Mutations at the interface of a nanobody designed against dihydrofolate reductase

The starting design was a 120-residue nanobody (VHH), modelled against a helical patch of dihydrofolate reductase and the loops flanking it. Every structure and binding outcome described here comes from computational prediction, not measurement.

Target sequence: MISFHLARADNGVIGVDGRLPWHLPADLKRFKAQTMGKPMIMGRKTFESFPSPLPGRRHIVLTRDAAWRRDGAEVATSVDAALALAGEGDVAVIGGAEIFALFLPLADRIELTEVHLSPGGDATVPPFGPEWRETAREDHPADGDRPAHSFVTLERRA

Starting nanobody: QLQLVESGGGLVQAGGSLRLSCTASGRTLAMGWFRQGPGKEREFVARIVVRGGFLYYADSVKGRFTISRDNAKNTLYLQMNSLKSEDTAVYYCAAKPLDEVLDEGEFGSWGKGTRVTVSS

Structure prediction before any mutation:
């Protein structure tokens, strides 16, 4: 089972200057709960954005540079190599956008956080196509300076 | 060897519009537009990740330029509205071929460019 994990604002914004235009600890908590114990496939830029490897999860980093090494990273130079490293079982794909694009034909599920804001940003993603069906939704109101949000599960139609 | 052929450049008055096209000879993971103005370094304009439709714009063109793609024709477009004299440049199409693993944001194939001149 291959799942995608991402957040998107109501206007499609996913980032500005390489970072999220919101602060939403509930999303980070959900991300941790959903990825714990799974191998995570990511691009090199995504791995390098972490101050340290995320505890309790394997980091499989897809890059062209087979000689690239970092503590806490397992390196793959192809989609097939990344999946071989991940092994059997559930696999999380956590970005960036080009990594999502590489794995989209193989993805079974999208764990989407809708952030109910319309921020400015330099990166956007449209709604996912009709091959994706919403199968679960949890709506959460705004709480202090934290925005309202929804946790949404999309599954590929049979 | 992925080939990229740009078209649509030309002379246009400030405030006008122009649409650039770029046809790719093969499948792509990502495509984008870059430009190089007189005496300047090549700069990023816009990028699309083909699957999923993720879009990225430079601040200088956001709200005025729209990147899009016709998947059936394997053709990338750049709709340029509200053109300014500082938009004068050679515009280059770039692509990341689908069969090549490059780091995110890197492009492996480039077109020869199409000139856009915006007159006052």
């Amino acid at each position: 089972m291959i799942s995608f994990h991402l957040a998107r604002a109501d206007n499609g914004v996913i980032g500005v200057d390489g970072r999220l235009p919101w602060h939403l600890p509930a999303d980070l908590k959900r991300f941790k709960a959903q990825t714990m114990g799974k191998p995570m496939i990511m691009g090199r830029k995504t791995f390098e954005s972490f101050p340290s490897p995320l505890p309790g999860r394997r980091h499989i980093v897809l890059t062209r540079d087979a000689a690239w090494r970092r503590d806490g990273a397992e390196v793959a130079t192809s989609v097939d190599a990344a999946l071989a490293l991940a092994g059997e079982g559930d696999v999380a794909v956590i970005g960036g956008a080009e990594i999502f694009a590489l794995f989209l034909p193989l993805a079974d599920r999208i764990e989407l956080t809708e952030v109910h804001l319309s921020p400015g940003g330099d990166a956007t993603v449209p709604p996912f196509g009709p091959e994706w069906r919403e199968t679960a939704r949890e709506d959460h109101p705004a709480d202090g300076d934290r925005p309202a949000h929804s946790f949404v599960t999309l599954e590929r139609r049979a | 060897q992925l080939q990229l052929v740009e078209s649509g450049g030309g002379l246009v008055q400030a405030g006008g519009s122009l649409r650039l096209s770029c046809t790719a000879s093969g499948r792509t993971l990502a495509m984008g537009w870059f430009r190089q103005g007189p005496g300047k370094e090549r700069e990023f304009v816009a990028r699309i990740v083909v699957r999923g439709g993720f879009l990225y714009y430079a601040d200088s063109v956001k709200g005025r330029f729209t990147i899009s793609r016709d998947n059936a024709k394997n053709t990338l477009y750049l709709q340029m509205n509200s053109l300014k004299s500082e938009d004068t440049a050679v515009y280059y199409c770039a692509a990341k071929p689908l069969d090549e693993v490059l780091d995110e944001g890197e492009f492996g194939s480039w077109g020869k460019g199409t000139r856009v001149t915006v007159s006052s």

Residues are numbered sequentially along each chain, not by an antibody scheme. Binder L29, V49 and R51 lay along the target helix bearing A97, E98 and A101, while binder R47 and K96 formed salt bridges with E98. On one flank, binder F54 nestled among hydrophobic side chains, and L55 and Y57 made backbone hydrogen bonds with target T124 and D122. On the other, binder residues 101–104 met target R44, K45 and the L62–R64 loop. Each step was made from, and compared with, the best design so far, called the baseline.

Step 1, L55V+E104R, scored far below the starting design. Binder E104 had hydrogen-bonded to target K45 and the A97 backbone, a site where arginine's positive charge may be unwelcome. The variant could not be placed reliably, however, and valine's share in the loss is unknown.

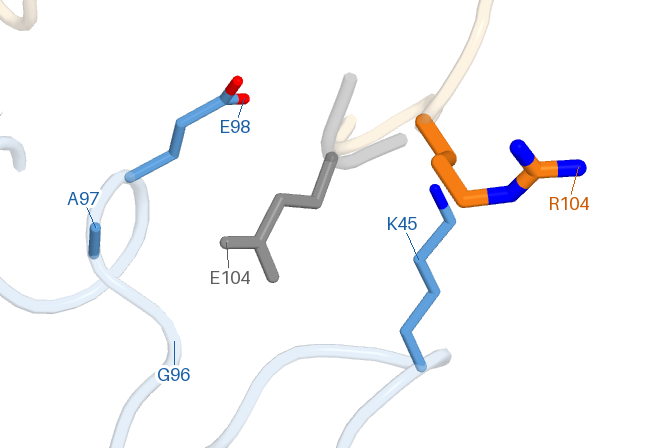
E104R overlaid on the baseline pose near target K45 and G96–E98, with the old side chain gray, the new one orange and target residues blue. Only one of the repeated predictions is pictured each time, with dashes for its possible hydrogen bonds; the description keeps to bonds found in a majority of the models.

Step 2, Y56M+G105Y, was predicted to be neutral and was not kept. Methionine retained the contact with target A123 and exchanged A97 for V16 and D122. Binder Y105 leaned on target K45 but lacked glycine's backbone hydrogen bond to E98. Gains and losses, here and elsewhere, apparently balanced.

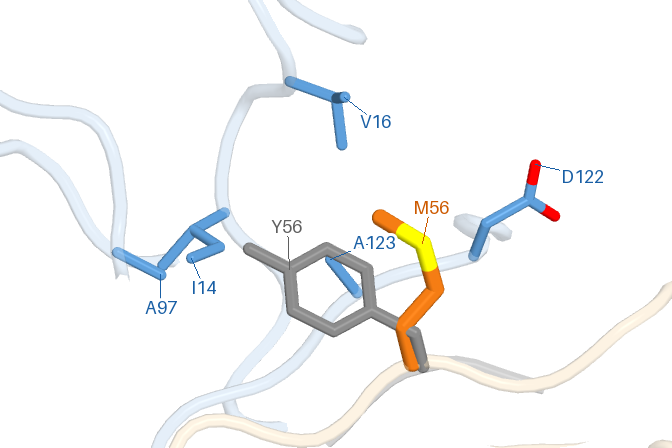
Y56M with target I14, V16, A97, D122 and A123.

In step 3, L29F+D103A+E104D underperformed badly in silico, yielding no dependable pose. Alanine could not reproduce binder D103's salt bridge to target R44 or its hydrogen bond to T63. Enlarging binder L29 against target A101 and L102, or shortening binder E104, may also have contributed.

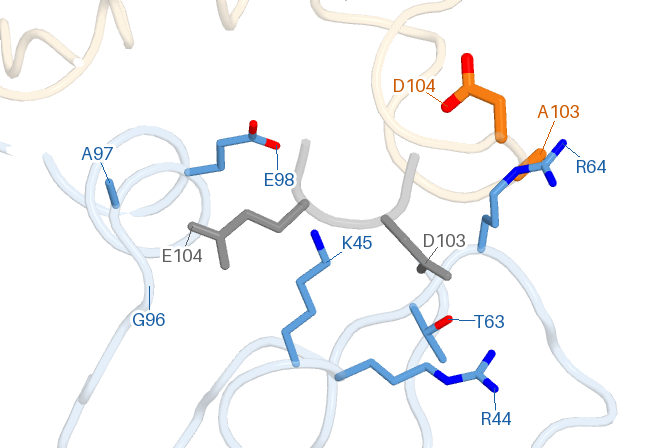
E104D and D103A overlaid on the baseline pose near target R44, K45, T63, R64 and G96–E98.

With V49P+R51L in step 4, predicted binding was much weaker. Binder V49 had rested against target A97 and E98, and R51 had hydrogen-bonded to the target A101 backbone. Leucine cannot make that bond and proline may have distorted the binder backbone, but no trustworthy pose was available to check either idea.

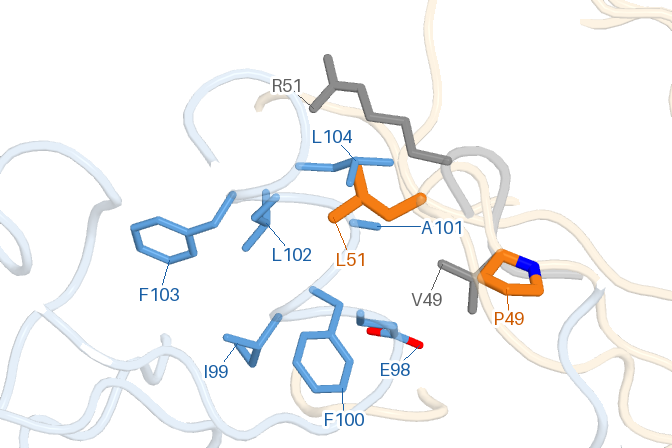
R51L and V49P overlaid on the baseline pose along target E98–L104.

Step 5, G52L+L55I, outperformed the starting design in silico and became the baseline. Binder G52 had only grazed the target, whereas leucine reached F100, L104 and F128. Binder I55 preserved the backbone bond to target T124. Covering this hydrophobic patch is the likelier source of the gain, although neither mutation was tested alone.

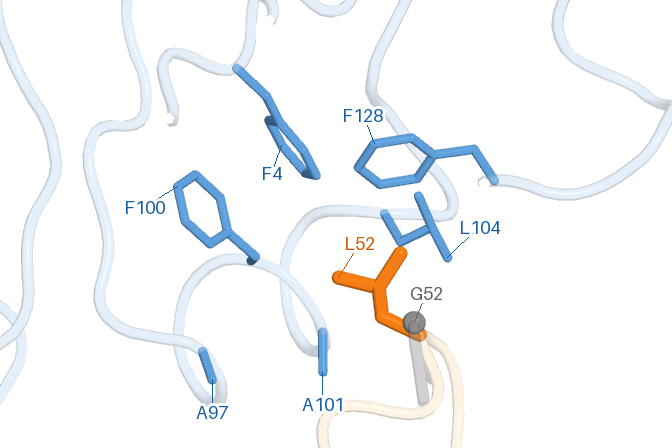
G52L with target F4, A97, F100, A101, L104 and F128.

In step 6, K96Y+E106Y was predicted to be strongly deleterious. Binder K96 and E106 had formed salt bridges with target E98 and R64, respectively, which uncharged tyrosines cannot do. Lost charge or added bulk could be responsible, as the variant's placement was too uncertain to tell.

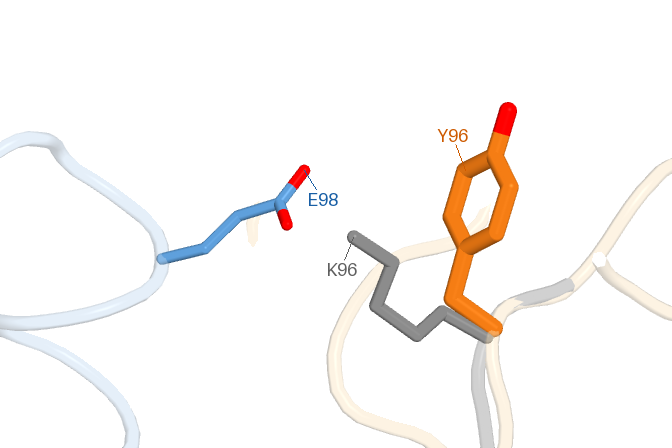
K96Y overlaid on the baseline pose beside target E98.

Step 7 introduced I55E+D103N, and the modelled interface deteriorated sharply. Binder E55 kept the backbone bond to target T124. Binder N103 still hydrogen-bonded to target T63 but lost the R44 salt bridge and the bond to the R64 backbone, which suggests that replacing the aspartate was costly.

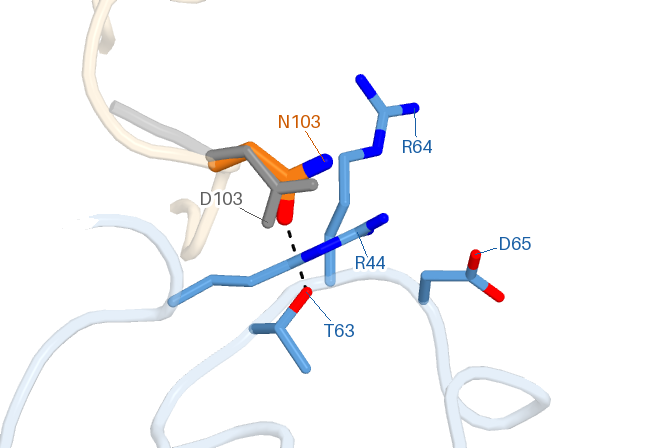
D103N with target R44, T63, R64 and D65.

L52I+E104R, in step 8, scored far below the baseline and gave no reliable pose. Isoleucine branches closer to the backbone and may fit target F100, L104 and F128 less well than leucine. The recurrence of E104R from step 1 casts more suspicion on the charge reversal beside target K45, without isolating it.

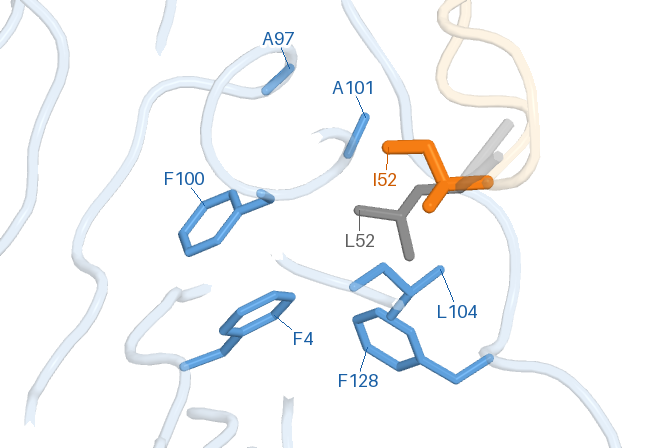
L52I overlaid on the baseline pose near target F4, F100, L104 and F128.

Predicted binding was stronger after step 9, K96I+D99N, and both mutations were carried forward. Binder I96 gave up the salt bridge to target E98, and N99, replacing a residue without steady contacts, only brushed target L102. These contacts do not explain the gain. It may have been indirect, since binder R51, D103 and E104 gained contacts with target L104, R44 and T46, respectively.

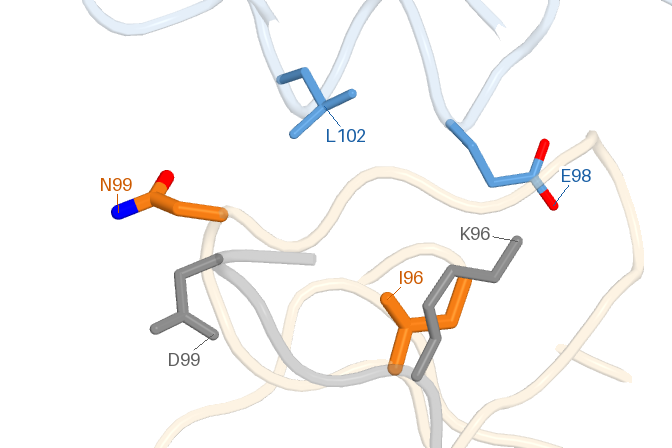
K96I and D99N with target E98 and L102.

Step 10, A30S alone, scored above the baseline and was retained. Alanine had made no steady contact, while serine just reached target E98. Binder L29 also settled against E98, although binder G105 lost its backbone bond to it. A small hydroxyl group plausibly suits the edge of this carboxylate.

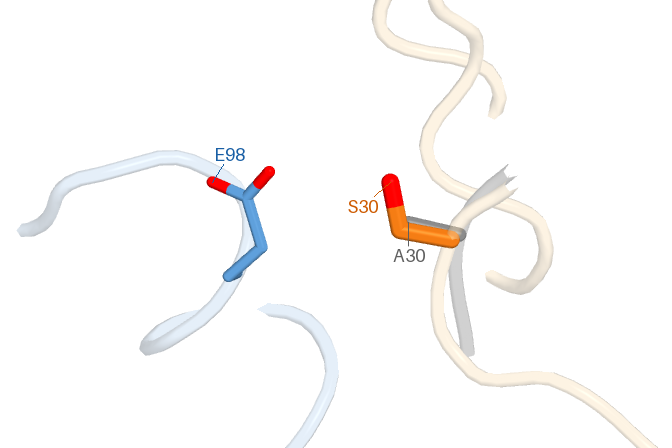
A30S beside target E98.

In step 11, L29W+D103Y underperformed by a wide margin in silico, and its orientation on the target was unresolved. Tryptophan may have been too large for binder L29's place against target E98, A101 and L102. Tyrosine, meanwhile, removed the compact acidic group that had engaged target R44 and T63.

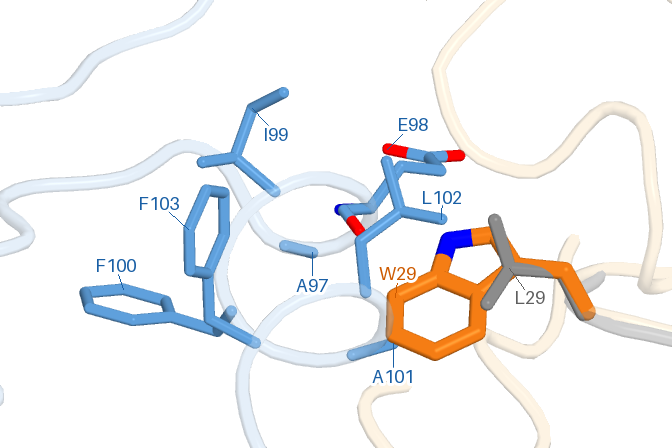
L29W overlaid on the baseline pose along target A97–F103.

Step 12 tested D103N by itself, and predicted binding was far weaker. Asparagine still touched target R44 and hydrogen-bonded to T63, but the salt bridge disappeared. Because the two side chains are nearly identical in shape, the result points to the negative charge. This mutation could also account for the outcome of step 7.

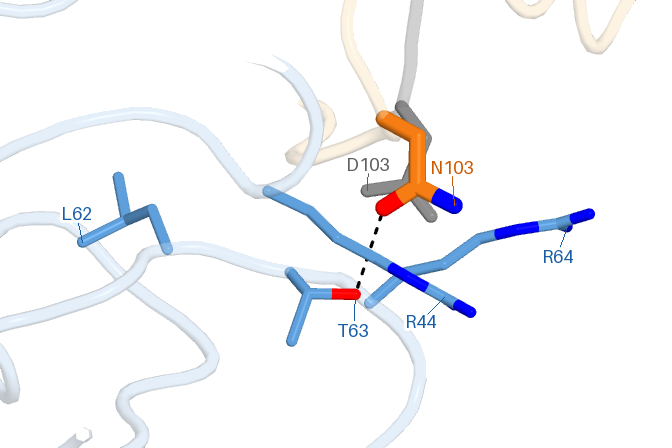
D103N with target R44, L62, T63 and R64.

The modelled interface deteriorated markedly with L29I+E104Y in step 13. Binder I29 kept target A101 and L102 but lost E98, while Y104 lay against target K45 as glutamate had. Such modest changes hardly explain so large a drop, though removing an acid near K45 may have mattered.

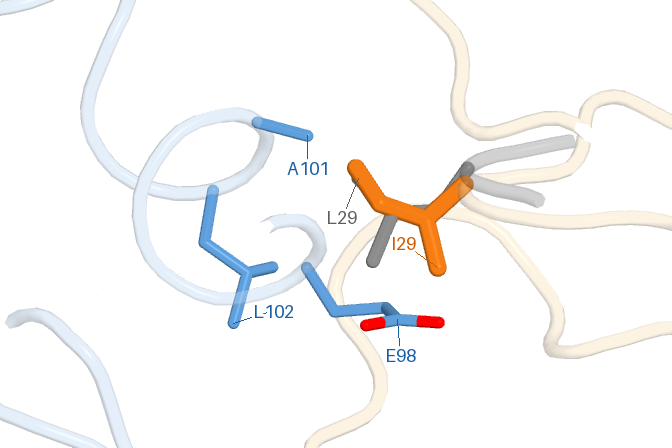
L29I with target E98, A101 and L102.

Step 14, I55L+V101I, scored about level with the baseline and was not adopted. The bond between binder position 55 and target T124 persisted, as expected for a backbone interaction. Binder I101 added target L102 to its contacts with L62 and T63, with no evident benefit.

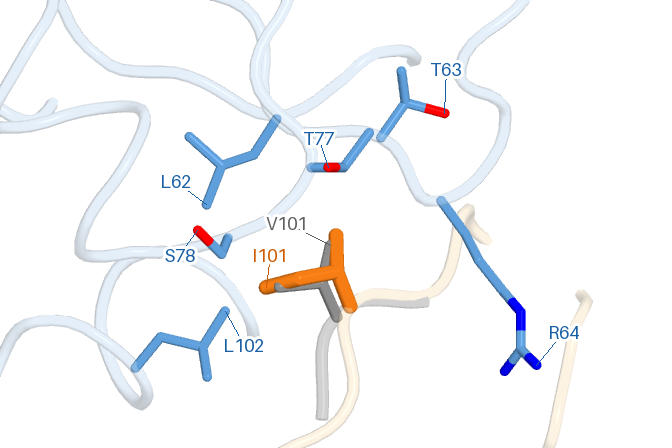
V101I with target L62–R64, T77, S78 and L102.

Step 15, R51A+L102P+E106D, was predicted to be beneficial and became the baseline. Binder P102 sat against target E98 and I99, whereas leucine had contacted R64. That arginine now formed a salt bridge with binder D106 and gained contacts with binder V101 and D103. These gains apparently outweighed losing binder R51's hydrogen bond to target A101 and D103's salt bridge to target R44, so the aspartate's value may extend beyond that particular bridge. No single mutation can be credited.

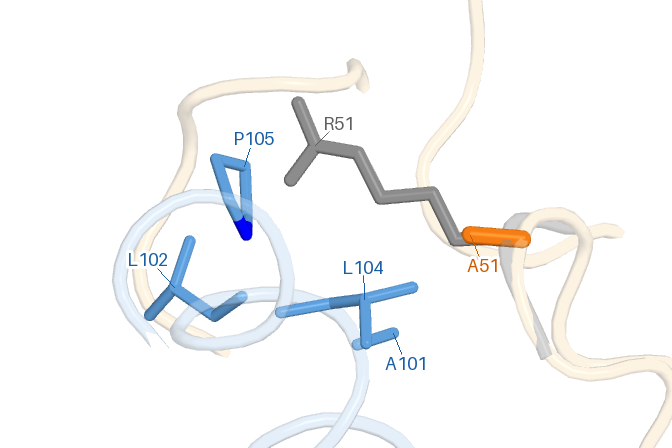
R51A with target A101, L102, L104 and P105.

In step 16, R47Y+V101L scored far below the baseline. Tyrosine replaced the salt bridge to target E98 with a hydrogen bond and packing. Binder L101 reached target T77, but binder P102 lost target I99, and D103 lost its bond to the target R64 backbone. Either the missing charge or displacement of the binder loop by the larger leucine could explain the result.

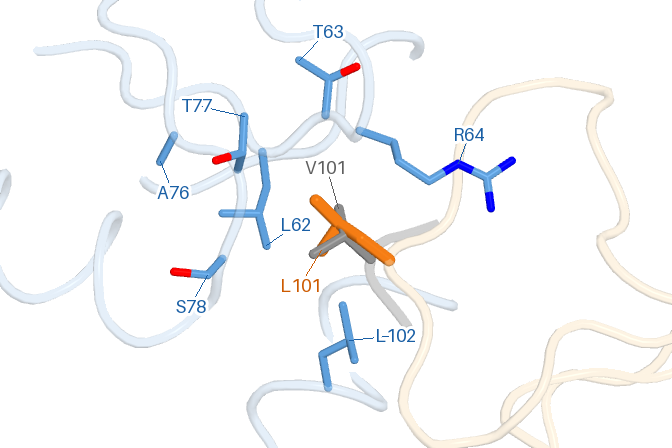
V101L with target L62–R64, A76–S78 and L102.

The best design was that of step 15, carrying A30S+R51A+G52L+L55I+K96I+D99N+L102P+E106D. It scored far above the starting design, and its interface was predicted with confidence.

Final nanobody: QLQLVESGGGLVQAGGSLRLSCTASGRTLSMGWFRQGPGKEREFVARIVVALGFIYYADSVKGRFTISRDNAKNTLYLQMNSLKSEDTAVYYCAAIPLNEVPDEGDFGSWGKGTRVTVSS

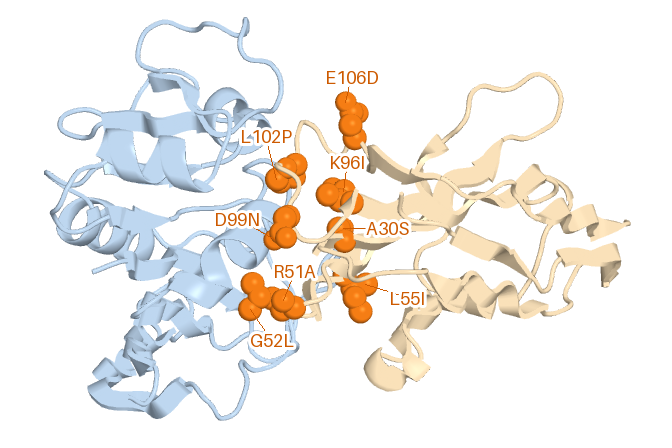
The final complex, with the target pale blue, the binder pale orange and side chains that differ from the start shown as orange spheres.

The predictions favor a binder that surrounds target E98 with a positive charge at binder position 47, a small hydrogen-bond donor at 30, and compact nonpolar residues at 29, 49 and 102. They also favor leucine at 52 and phenylalanine at 54 over the hydrophobic surface around target F100, although F54 was never varied. Binder positions 55 and 57 pair with the target through their backbones, and either leucine or isoleucine appears acceptable at 55. Facing target R44 and L62–R64, the preferred binder residues are valine or isoleucine at 101 and aspartate at 103 and 106. The clearest change to avoid is neutralizing binder D103. Replacing binder E104, despite its lack of steady contacts in the final model, also accompanied large predicted losses, as did aromatics at 29, proline at 49 and tyrosine at 47, 96 or 106, but these were seen only in combination with other mutations.